The target is a bacterial polynucleotide kinase PNKP phosphatase domain-containing protein.

Target sequence: MFKAVIFDIDGTLADNSERQKYLSELRWDMFFNEMGNDYPVKEVLELYNLIRNSQQYKIIIVSGRPEKYKKLTEQWLTWNNIYYDDLYMRKDGDQRKDNVIKQEILKHIKEKYEISFAFDDRKSVVDMWRENGVFCFQCQDHNY

Starting nanobody, numbered sequentially along the chain: EVQLVESGGGLVQAGGSLRLSCVASGIILSKHYMAWYRQPPGNERDWVATILDDFIDSADSVKGRFTVSRDNAKNTLYLQMNSLEPEDTATYYCWDGQSRIWGQGTLVTVSS

Here is the predicted structure of the unmutated complex.
Amino acid sequence: MFKAVIFDIDGTLADNSERQKYLSELRWDMFFNEMGNDYPVKEVLELYNLIRNSQQYKIIIVSGRPEKYKKLTEQWLTWNNIYYDDLYMRKDGDQRKDNVIKQEILKHIKEKYEISFAFDDRKSVVDMWRENGVFCFQCQDHNY
Amino acid sequence: EVQLVESGGGLVQAGGSLRLSCVASGIILSKHYMAWYRQPPGNERDWVATILDDFIDSADSVKGRFTVSRDNAKNTLYLQMNSLEPEDTATYYCWDGQSRIWGQGTLVTVSS
Repeated sequence: MFKAVIFDIDGTLADNSERQKYLSELRWDMFFNEMGNDYPVKEVLELYNLIRNSQQYKIIIVSGRPEKYKKLTEQWLTWNNIYYDDLYMRKDGDQRKDNVIKQEILKHIKEKYEISFAFDDRKSVVDMWRENGVFCFQCQDHNY
Repeated sequence: EVQLVESGGGLVQAGGSLRLSCVASGIILSKHYMAWYRQPPGNERDWVATILDDFIDSADSVKGRFTVSRDNAKNTLYLQMNSLEPEDTATYYCWDGQSRIWGQGTLVTVSS
């Protein structure tokens, strides 16, 4: 099996702090549709590039973003030179918490890859990675 | 140098229609994440619609009434605005997400 590293997007690769106000106002359409305006998190992108350039790992993106925004998400990644071997997203209409959805995705990833470590920001998801034997770097603590 | 120039704004009666244009230079518009935003008087800028390749979405408040499109030969983005309401009164801006450049804006006033 190929070795892989997992990257989250929101709060990890992408700085979504400017969009957080839309969540408090329950304006989900604006929250998601403004994701194309996000800046990448410079420090996470630097580490991503080191890992990618090593050519020792497959790069897996695991995101809680709904699949209806897959095209916008893929293009944002491409625009920021973030290349990946697989992308997993939330199925449209699935309202379960990120940690539940990502745990199901992990089962699929383990069928294809030997996971070396993960990068994520949300504590509940970081705890889920660690409880399932995946070493996890918590990149930011702003999503509590 | 990237420039976005909006036009087509004006005064219109409620129920009417307008088509806004945004002519781009310095970019190939069809390869960019492009959007329309609007700023109602005294309020913050709000997202209206996005186009990226074949992906199109619009705000719930304008869905079914506003349509974003583009003409690649003219390097122009359009916003077709139908069934206009007084609350649609705003300055409308064209946005290129990759260059992070705004147009100058075009004022739309919808009278009752």

All structures and outcomes described here came from computation, and none was measured in an experiment.

## Variant 1: F55L

The first edit, F55L in the binder's CDR2, was predicted to be very harmful. Phe55 had rested against the target's Tyr69, Lys71 and Leu72, whereas the leucine variant could not be placed reliably on the target. Leucine is also hydrophobic, so this patch probably needed the broad, flat face of a ring. The starting design remained the current lead.

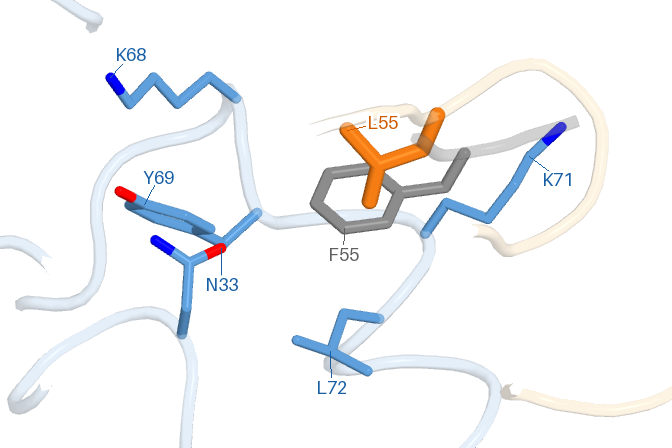
F55L near target Tyr69, Lys71 and Leu72, with the old side chain gray, the new one orange and target residues blue. These views use one predicted model apiece and draw its polar contacts as dashes; a bond that most other predictions lack is treated as absent in the text.

## Variant 2: T50D and Q98D

With T50D in CDR2 and Q98D in CDR3, predicted affinity decreased sharply. Thr50 had grazed the target's Asn33, and Gln98 had lain against its Trp79. No dependable binding mode emerged for the variant, which was dropped. Shielding a carboxylate from water without a positive partner is costly, and either aspartate could have paid that price.

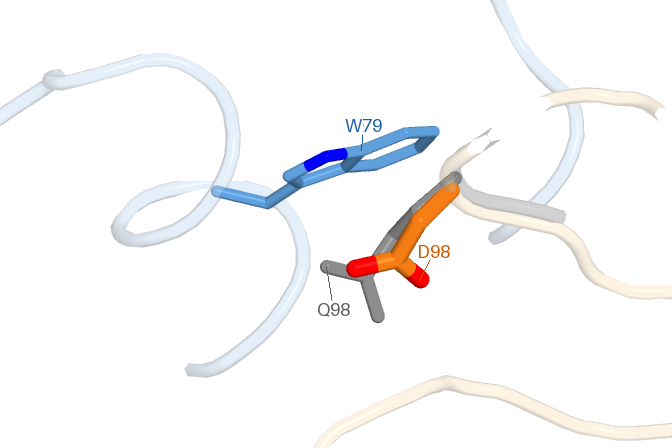
Q98D beside target Trp79, with the variant overlaid on the earlier design's pose.

## Variant 3: Y33W

Y33W, in CDR1, was predicted to bind more tightly and became the current lead. The binder's Tyr33 had hydrogen-bonded to the backbone of target Asn33 and touched Gly36, Asn37 and Leu72. Tryptophan gave up that bond and the Asn37 contact, but spread across Met35, Gly36, Leu72, Gln75 and Trp79. Its larger ring system appeared to fill this partly hydrophobic surface better.

Other contacts shifted too. Among them, the binder's Thr50 gained a hydrogen bond to target Asn33, while its Trp95 lost one to target Asn37.

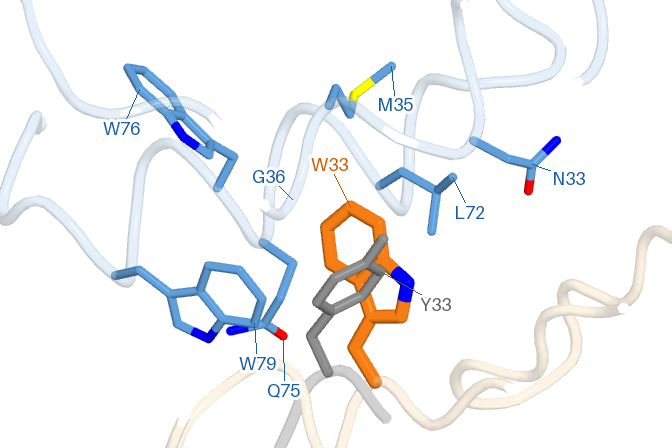
Y33W among target Met35, Gly36, Leu72, Gln75 and Trp79.

## Variant 4: D53E and Q98R

Together, D53E in CDR2 and Q98R in CDR3 were predicted to be harmless, with no clear gain. Glu53 kept the salt bridge that aspartate had made with target Lys71, though it no longer nestled against that side chain. Arg98 lay against target Trp79, as glutamine had. Each new residue seemed to do much the same job as the old one, and the current lead stayed in place.

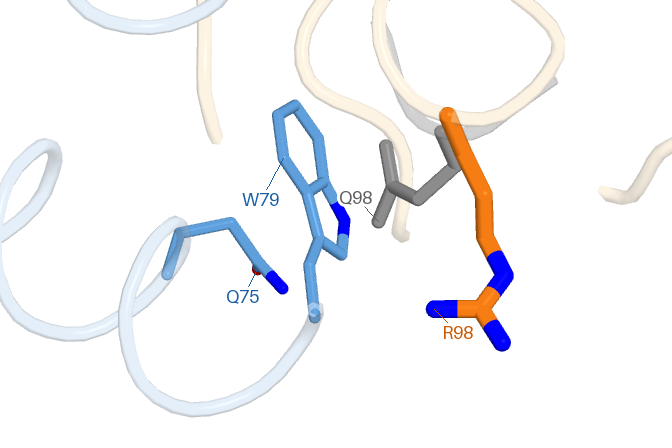
Q98R near target Gln75 and Trp79.

## Variant 5: D53E, G97A and Q98R

The same pair plus G97A in CDR3 ranked higher, and all three edits were carried forward. Glu53 again paired with target Lys71, and Arg98 again met target Trp79. Position 97 made the visible difference: glycine had only brushed Trp79, but alanine settled against it.

Since the other two edits had been neutral without it, G97A was the likely source of the gain. A methyl group can fill a small gap beside an aromatic ring and also steady a loop. The improvement came despite a few lost framework contacts, including a salt bridge from the binder's Glu44 to target Lys21.

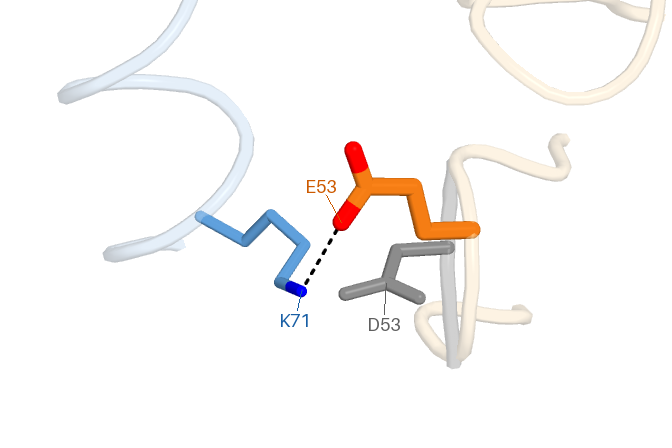
D53E beside target Lys71.

## Variant 6: W33I and R98I

The predicted effect of W33I in CDR1 with R98I in CDR3 was strongly negative, and neither was kept. Of the target residues that Trp33 had covered, isoleucine retained Leu72 and Gln75 but lost Met35, Gly36 and Trp79. Ile98 still touched target Trp79 and added Gln75. The shrunken footprint at position 33 was the more obvious suspect, although the two edits were not tested separately.

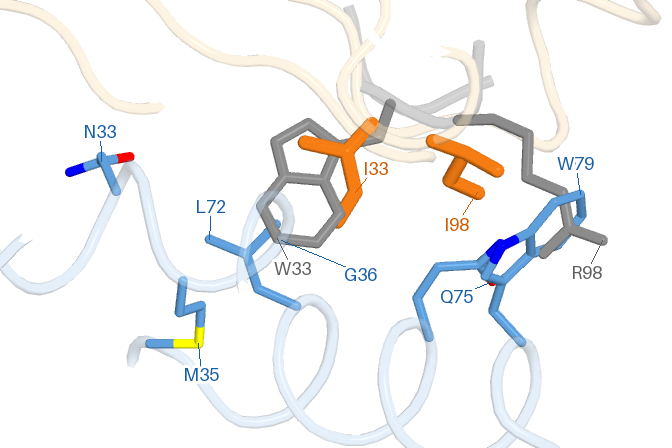
W33I and R98I near target Met35, Gly36, Leu72, Gln75 and Trp79.

## Variant 7: L52E, D57S and W95T

This variant combined L52E and D57S in CDR2 with W95T in CDR3, and it ranked far lower. In the current lead, Leu52 touched target Lys71, Leu72 and Gln75. Asp57 made a hydrogen bond to target Asn33 and a salt bridge to Lys68, and Trp95 leaned on target Asn37.

The discarded variant had no convincing docked arrangement. It had put a charge at a hydrophobic contact, removed a charge from an ion pair and shrunk a large ring, and any of these could have mattered.

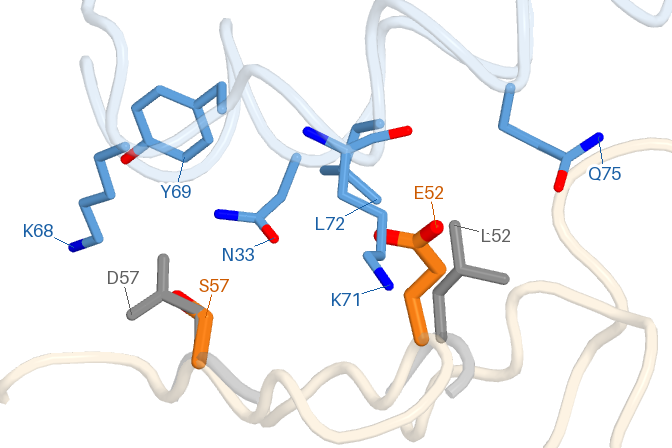
L52E and D57S near target Asn33, Lys68, Lys71, Leu72 and Gln75, with the variant overlaid on the earlier design's pose.

## Variant 8: A97D

A97D, alone in CDR3, caused a large decrease in predicted affinity and was rejected. Alanine had sat against target Trp79, but aspartate lost that contact and touched Gly36 instead. Taken with the glycine and alanine results, this suggested that the spot suited a small nonpolar group. A carboxylate prefers water or a positive partner to the face of an aromatic ring.

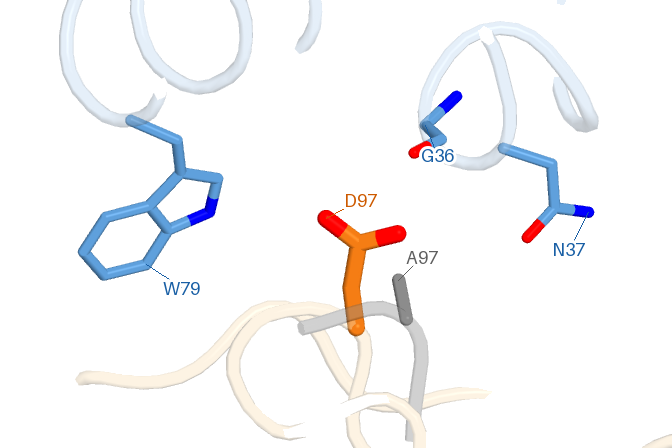
A97D near target Gly36, Asn37 and Trp79.

## Variant 9: S58V and S99N

S58V in CDR2 and S99N in CDR3 were jointly predicted to be helpful, giving a new current lead. Neither position made a lasting contact with the target before or after. Elsewhere, the binder's Trp95 actually lost its contact with target Asn37, and Arg100 lost its hydrogen bond to target Tyr39. The contacts did not explain the gain. An effect on loop shape was possible, but neither edit could be credited individually.

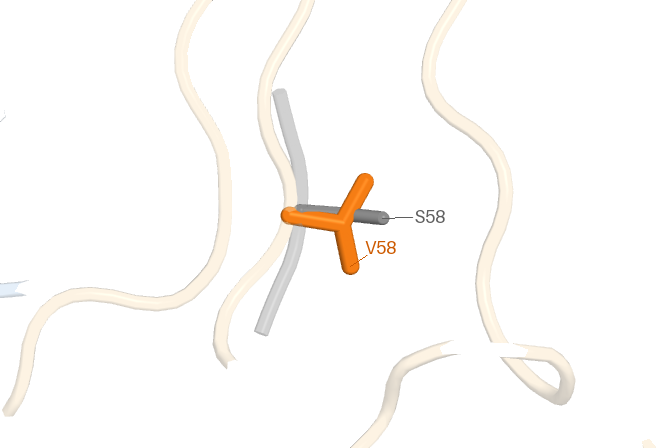
S58V, with no target residue close enough to be drawn.

## Variant 10: W33R

The CDR1 edit W33R was predicted to bind much more weakly and was set aside. Arginine formed hydrogen bonds to target Asn37 and the backbone of Gly36, and it still touched Leu72. However, it lost tryptophan's contacts with Met35, Gln75 and Trp79, and the salt bridge between the binder's Asp57 and target Lys68 also disappeared. New hydrogen bonds apparently could not make up for the loss of a broad aromatic surface.

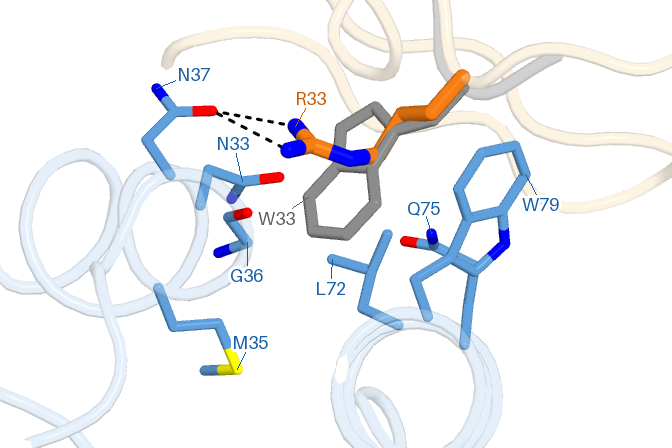
W33R among target Met35, Gly36, Asn37, Leu72, Gln75 and Trp79.

## Variant 11: T50Y, R98P and R100D

T50Y in CDR2, with R98P and R100D in CDR3, had a strongly negative predicted effect. Thr50 had hydrogen-bonded to target Asn33, and Arg98 had rested on target Trp79. Arg100 had lain along target Asn37 and Tyr39, with a hydrogen bond to the Asn37 backbone.

The variant's position on the target was too uncertain to interpret. Tyrosine may have crowded its site, proline may have bent the loop, and aspartate lacked arginine's reach and hydrogen-bond donors. None of the edits was kept.

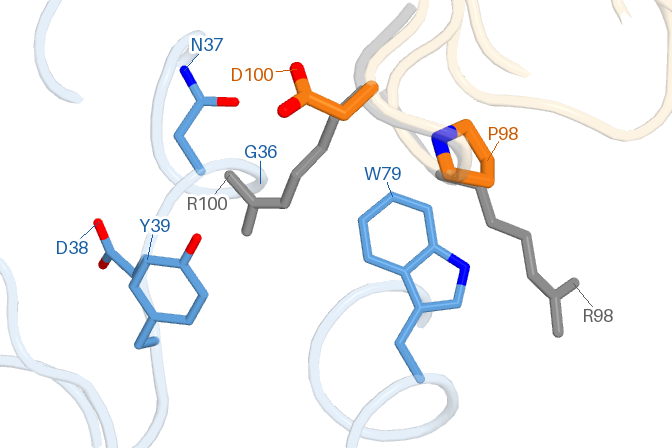
R100D and R98P near target Asn37, Tyr39 and Trp79, with the variant overlaid on the earlier design's pose.

## Variant 12: F55P and D57T

Two CDR2 edits, F55P and D57T, ranked far below the current lead. Phe55 had covered target Tyr69, Lys71 and Leu72, while Asp57 had by now linked target Asn33, Tyr69 and Lys68 through hydrogen bonds and a salt bridge. No trustworthy complex was obtained. Losing the aromatic ring might have been enough, as it had been with F55L, so threonine's share of the damage remained unknown.

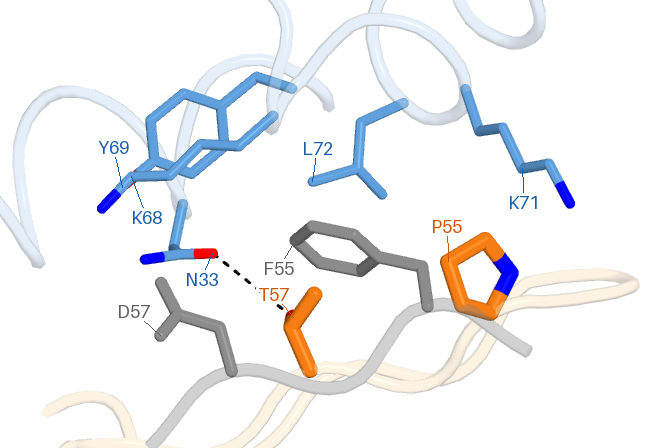
F55P and D57T near target Asn33, Lys68, Tyr69, Lys71 and Leu72.

## Variant 13: W33G and R98N

Predicted affinity fell steeply with W33G in CDR1 and R98N in CDR3, and both were discarded. Trp33 had spanned the target surface from Met35 to Trp79, and Arg98 had also touched Trp79. The variant found no well-defined placement. Glycine removed the entire ring system, a plausible cause given the other results at position 33, though the shorter asparagine could have contributed.

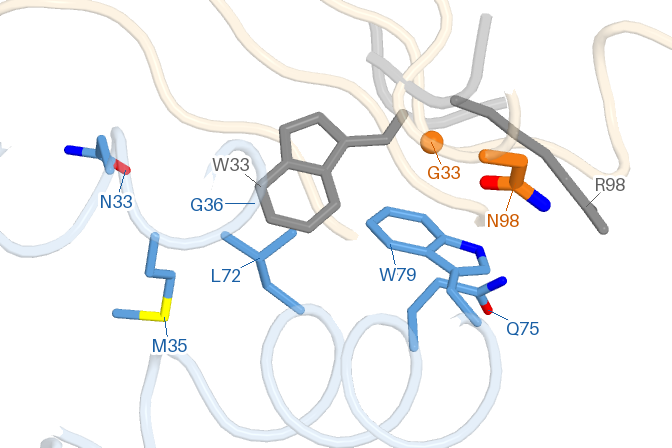
W33G and R98N near target Met35, Gly36, Leu72, Gln75 and Trp79.

## Variant 14: L52Y, D57N and R100N

L52Y and D57N in CDR2, together with R100N in CDR3, were predicted to be very harmful. Leu52 had fitted against target Lys71, Leu72 and Gln75, Asp57 had paired with target Lys68, and Arg100 had reached target Asn37 and Tyr39. How the variant would sit was left unresolved, and it went no further.

Asparagine keeps aspartate's shape but cannot form a salt bridge. Even so, extra bulk at 52 or lost length at 100 could equally have explained the result.

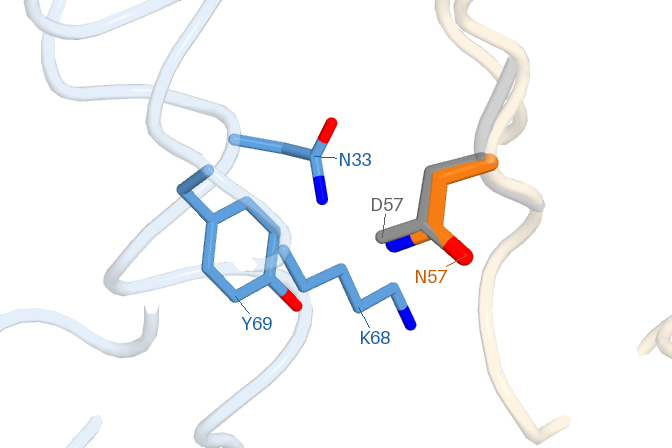
D57N near target Asn33, Lys68 and Tyr69, with the variant overlaid on the earlier design's pose.

## Variant 15: E53Y

On its own, E53Y in CDR2 ranked much lower, so glutamate stayed. Glu53 had formed a salt bridge with target Lys71, whereas tyrosine only skimmed Gln75. The binder's Phe55 also lost its contact with Lys71. Aspartate and glutamate had both served here, which suggested that the negative charge mattered more than side-chain length, perhaps partly by holding the lysine beside Phe55.

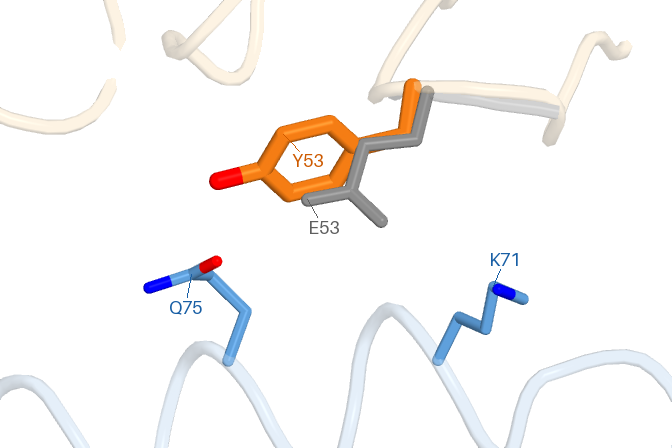
E53Y near target Lys71 and Gln75.

## Variant 16: F55G and A59F

With F55G and A59F, both in CDR2, the nanobody was predicted to bind far more weakly, and the pair was rejected. Phe55 had lain across target Tyr69, Lys71 and Leu72, while Ala59 had only just reached target Asp29. No credible binding geometry was found. This fitted the earlier losses on replacing Phe55, although a bulky ring at 59 might have added its own penalty.

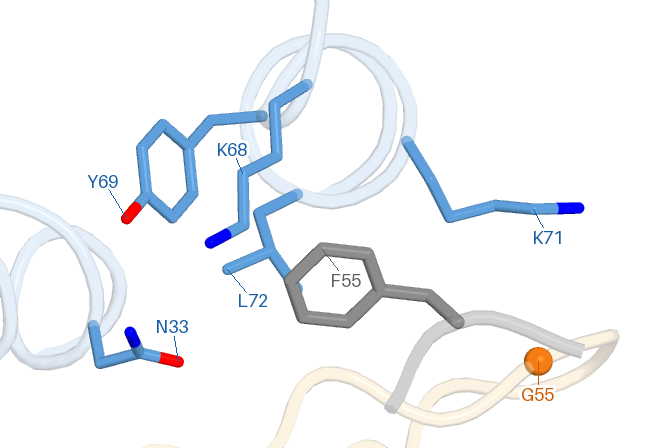
F55G near target Tyr69, Lys71 and Leu72, with the variant overlaid on the earlier design's pose.

## Variant 17: A59K

A59K in CDR2 left predicted affinity essentially unchanged and was not adopted. Lysine turned alanine's faint contact with target Asp29 into a salt bridge. Elsewhere the changes were mixed: the binder's Glu44, for example, paired with target Arg27 but also approached the like-charged Glu25. Salt bridges exposed to water often add little, which may be why this one brought no clear benefit.

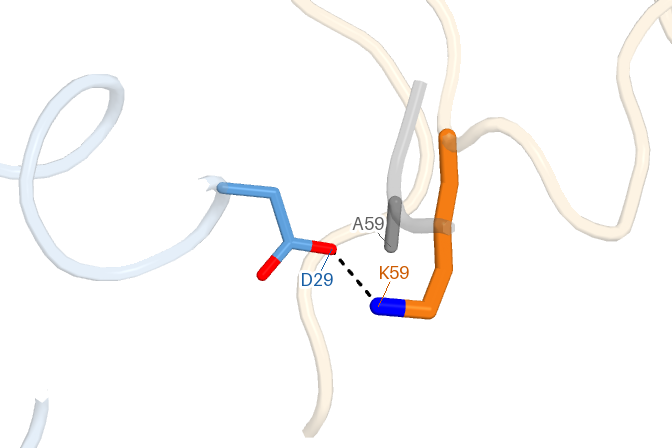
A59K beside target Asp29.

## What this target wants

The best design was variant 9, which carried Y33W, D53E, S58V, G97A, Q98R and S99N. It ranked far higher than the start, and its interface was predicted with confidence.

Final sequence: EVQLVESGGGLVQAGGSLRLSCVASGIILSKHWMAWYRQPPGNERDWVATILEDFIDVADSVKGRFTVSRDNAKNTLYLQMNSLEPEDTATYYCWDARNRIWGQGTLVTVSS

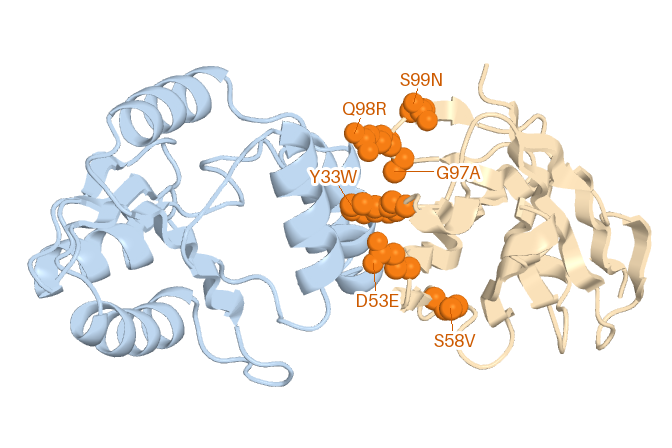
The whole final complex, with the target pale blue, the binder pale orange and side chains that differ from the start as orange spheres.

The predictions favored two aromatic anchors on the binder: tryptophan at 33, spanning target Met35, Gly36, Leu72, Gln75 and Trp79, and phenylalanine at 55, against target Tyr69, Lys71 and Leu72. They also favored an acidic residue at 53 to meet target Lys71, and a small nonpolar alanine at 97 beside target Trp79. Glutamine and arginine both appeared acceptable at 98. Val58 and Asn99 helped as a pair, for reasons the contacts did not reveal.

The binder's Thr50, Leu52, Asp57 and Arg100 looked worth keeping, although they were only ever changed alongside other residues. Framework Tyr37 and Trp47, which were never edited, completed the modelled interface against target Glu34 and against Asp29, Met30 and Asn33, respectively.

The predictions argued against shrinking either aromatic anchor, trading Trp33 for a charged hydrogen-bond donor, replacing the acid at 53 with a neutral ring, or placing aspartate at 97. Close nonpolar coverage and the existing charge pair with target Lys71 seemed to count for more than extra polar bonds.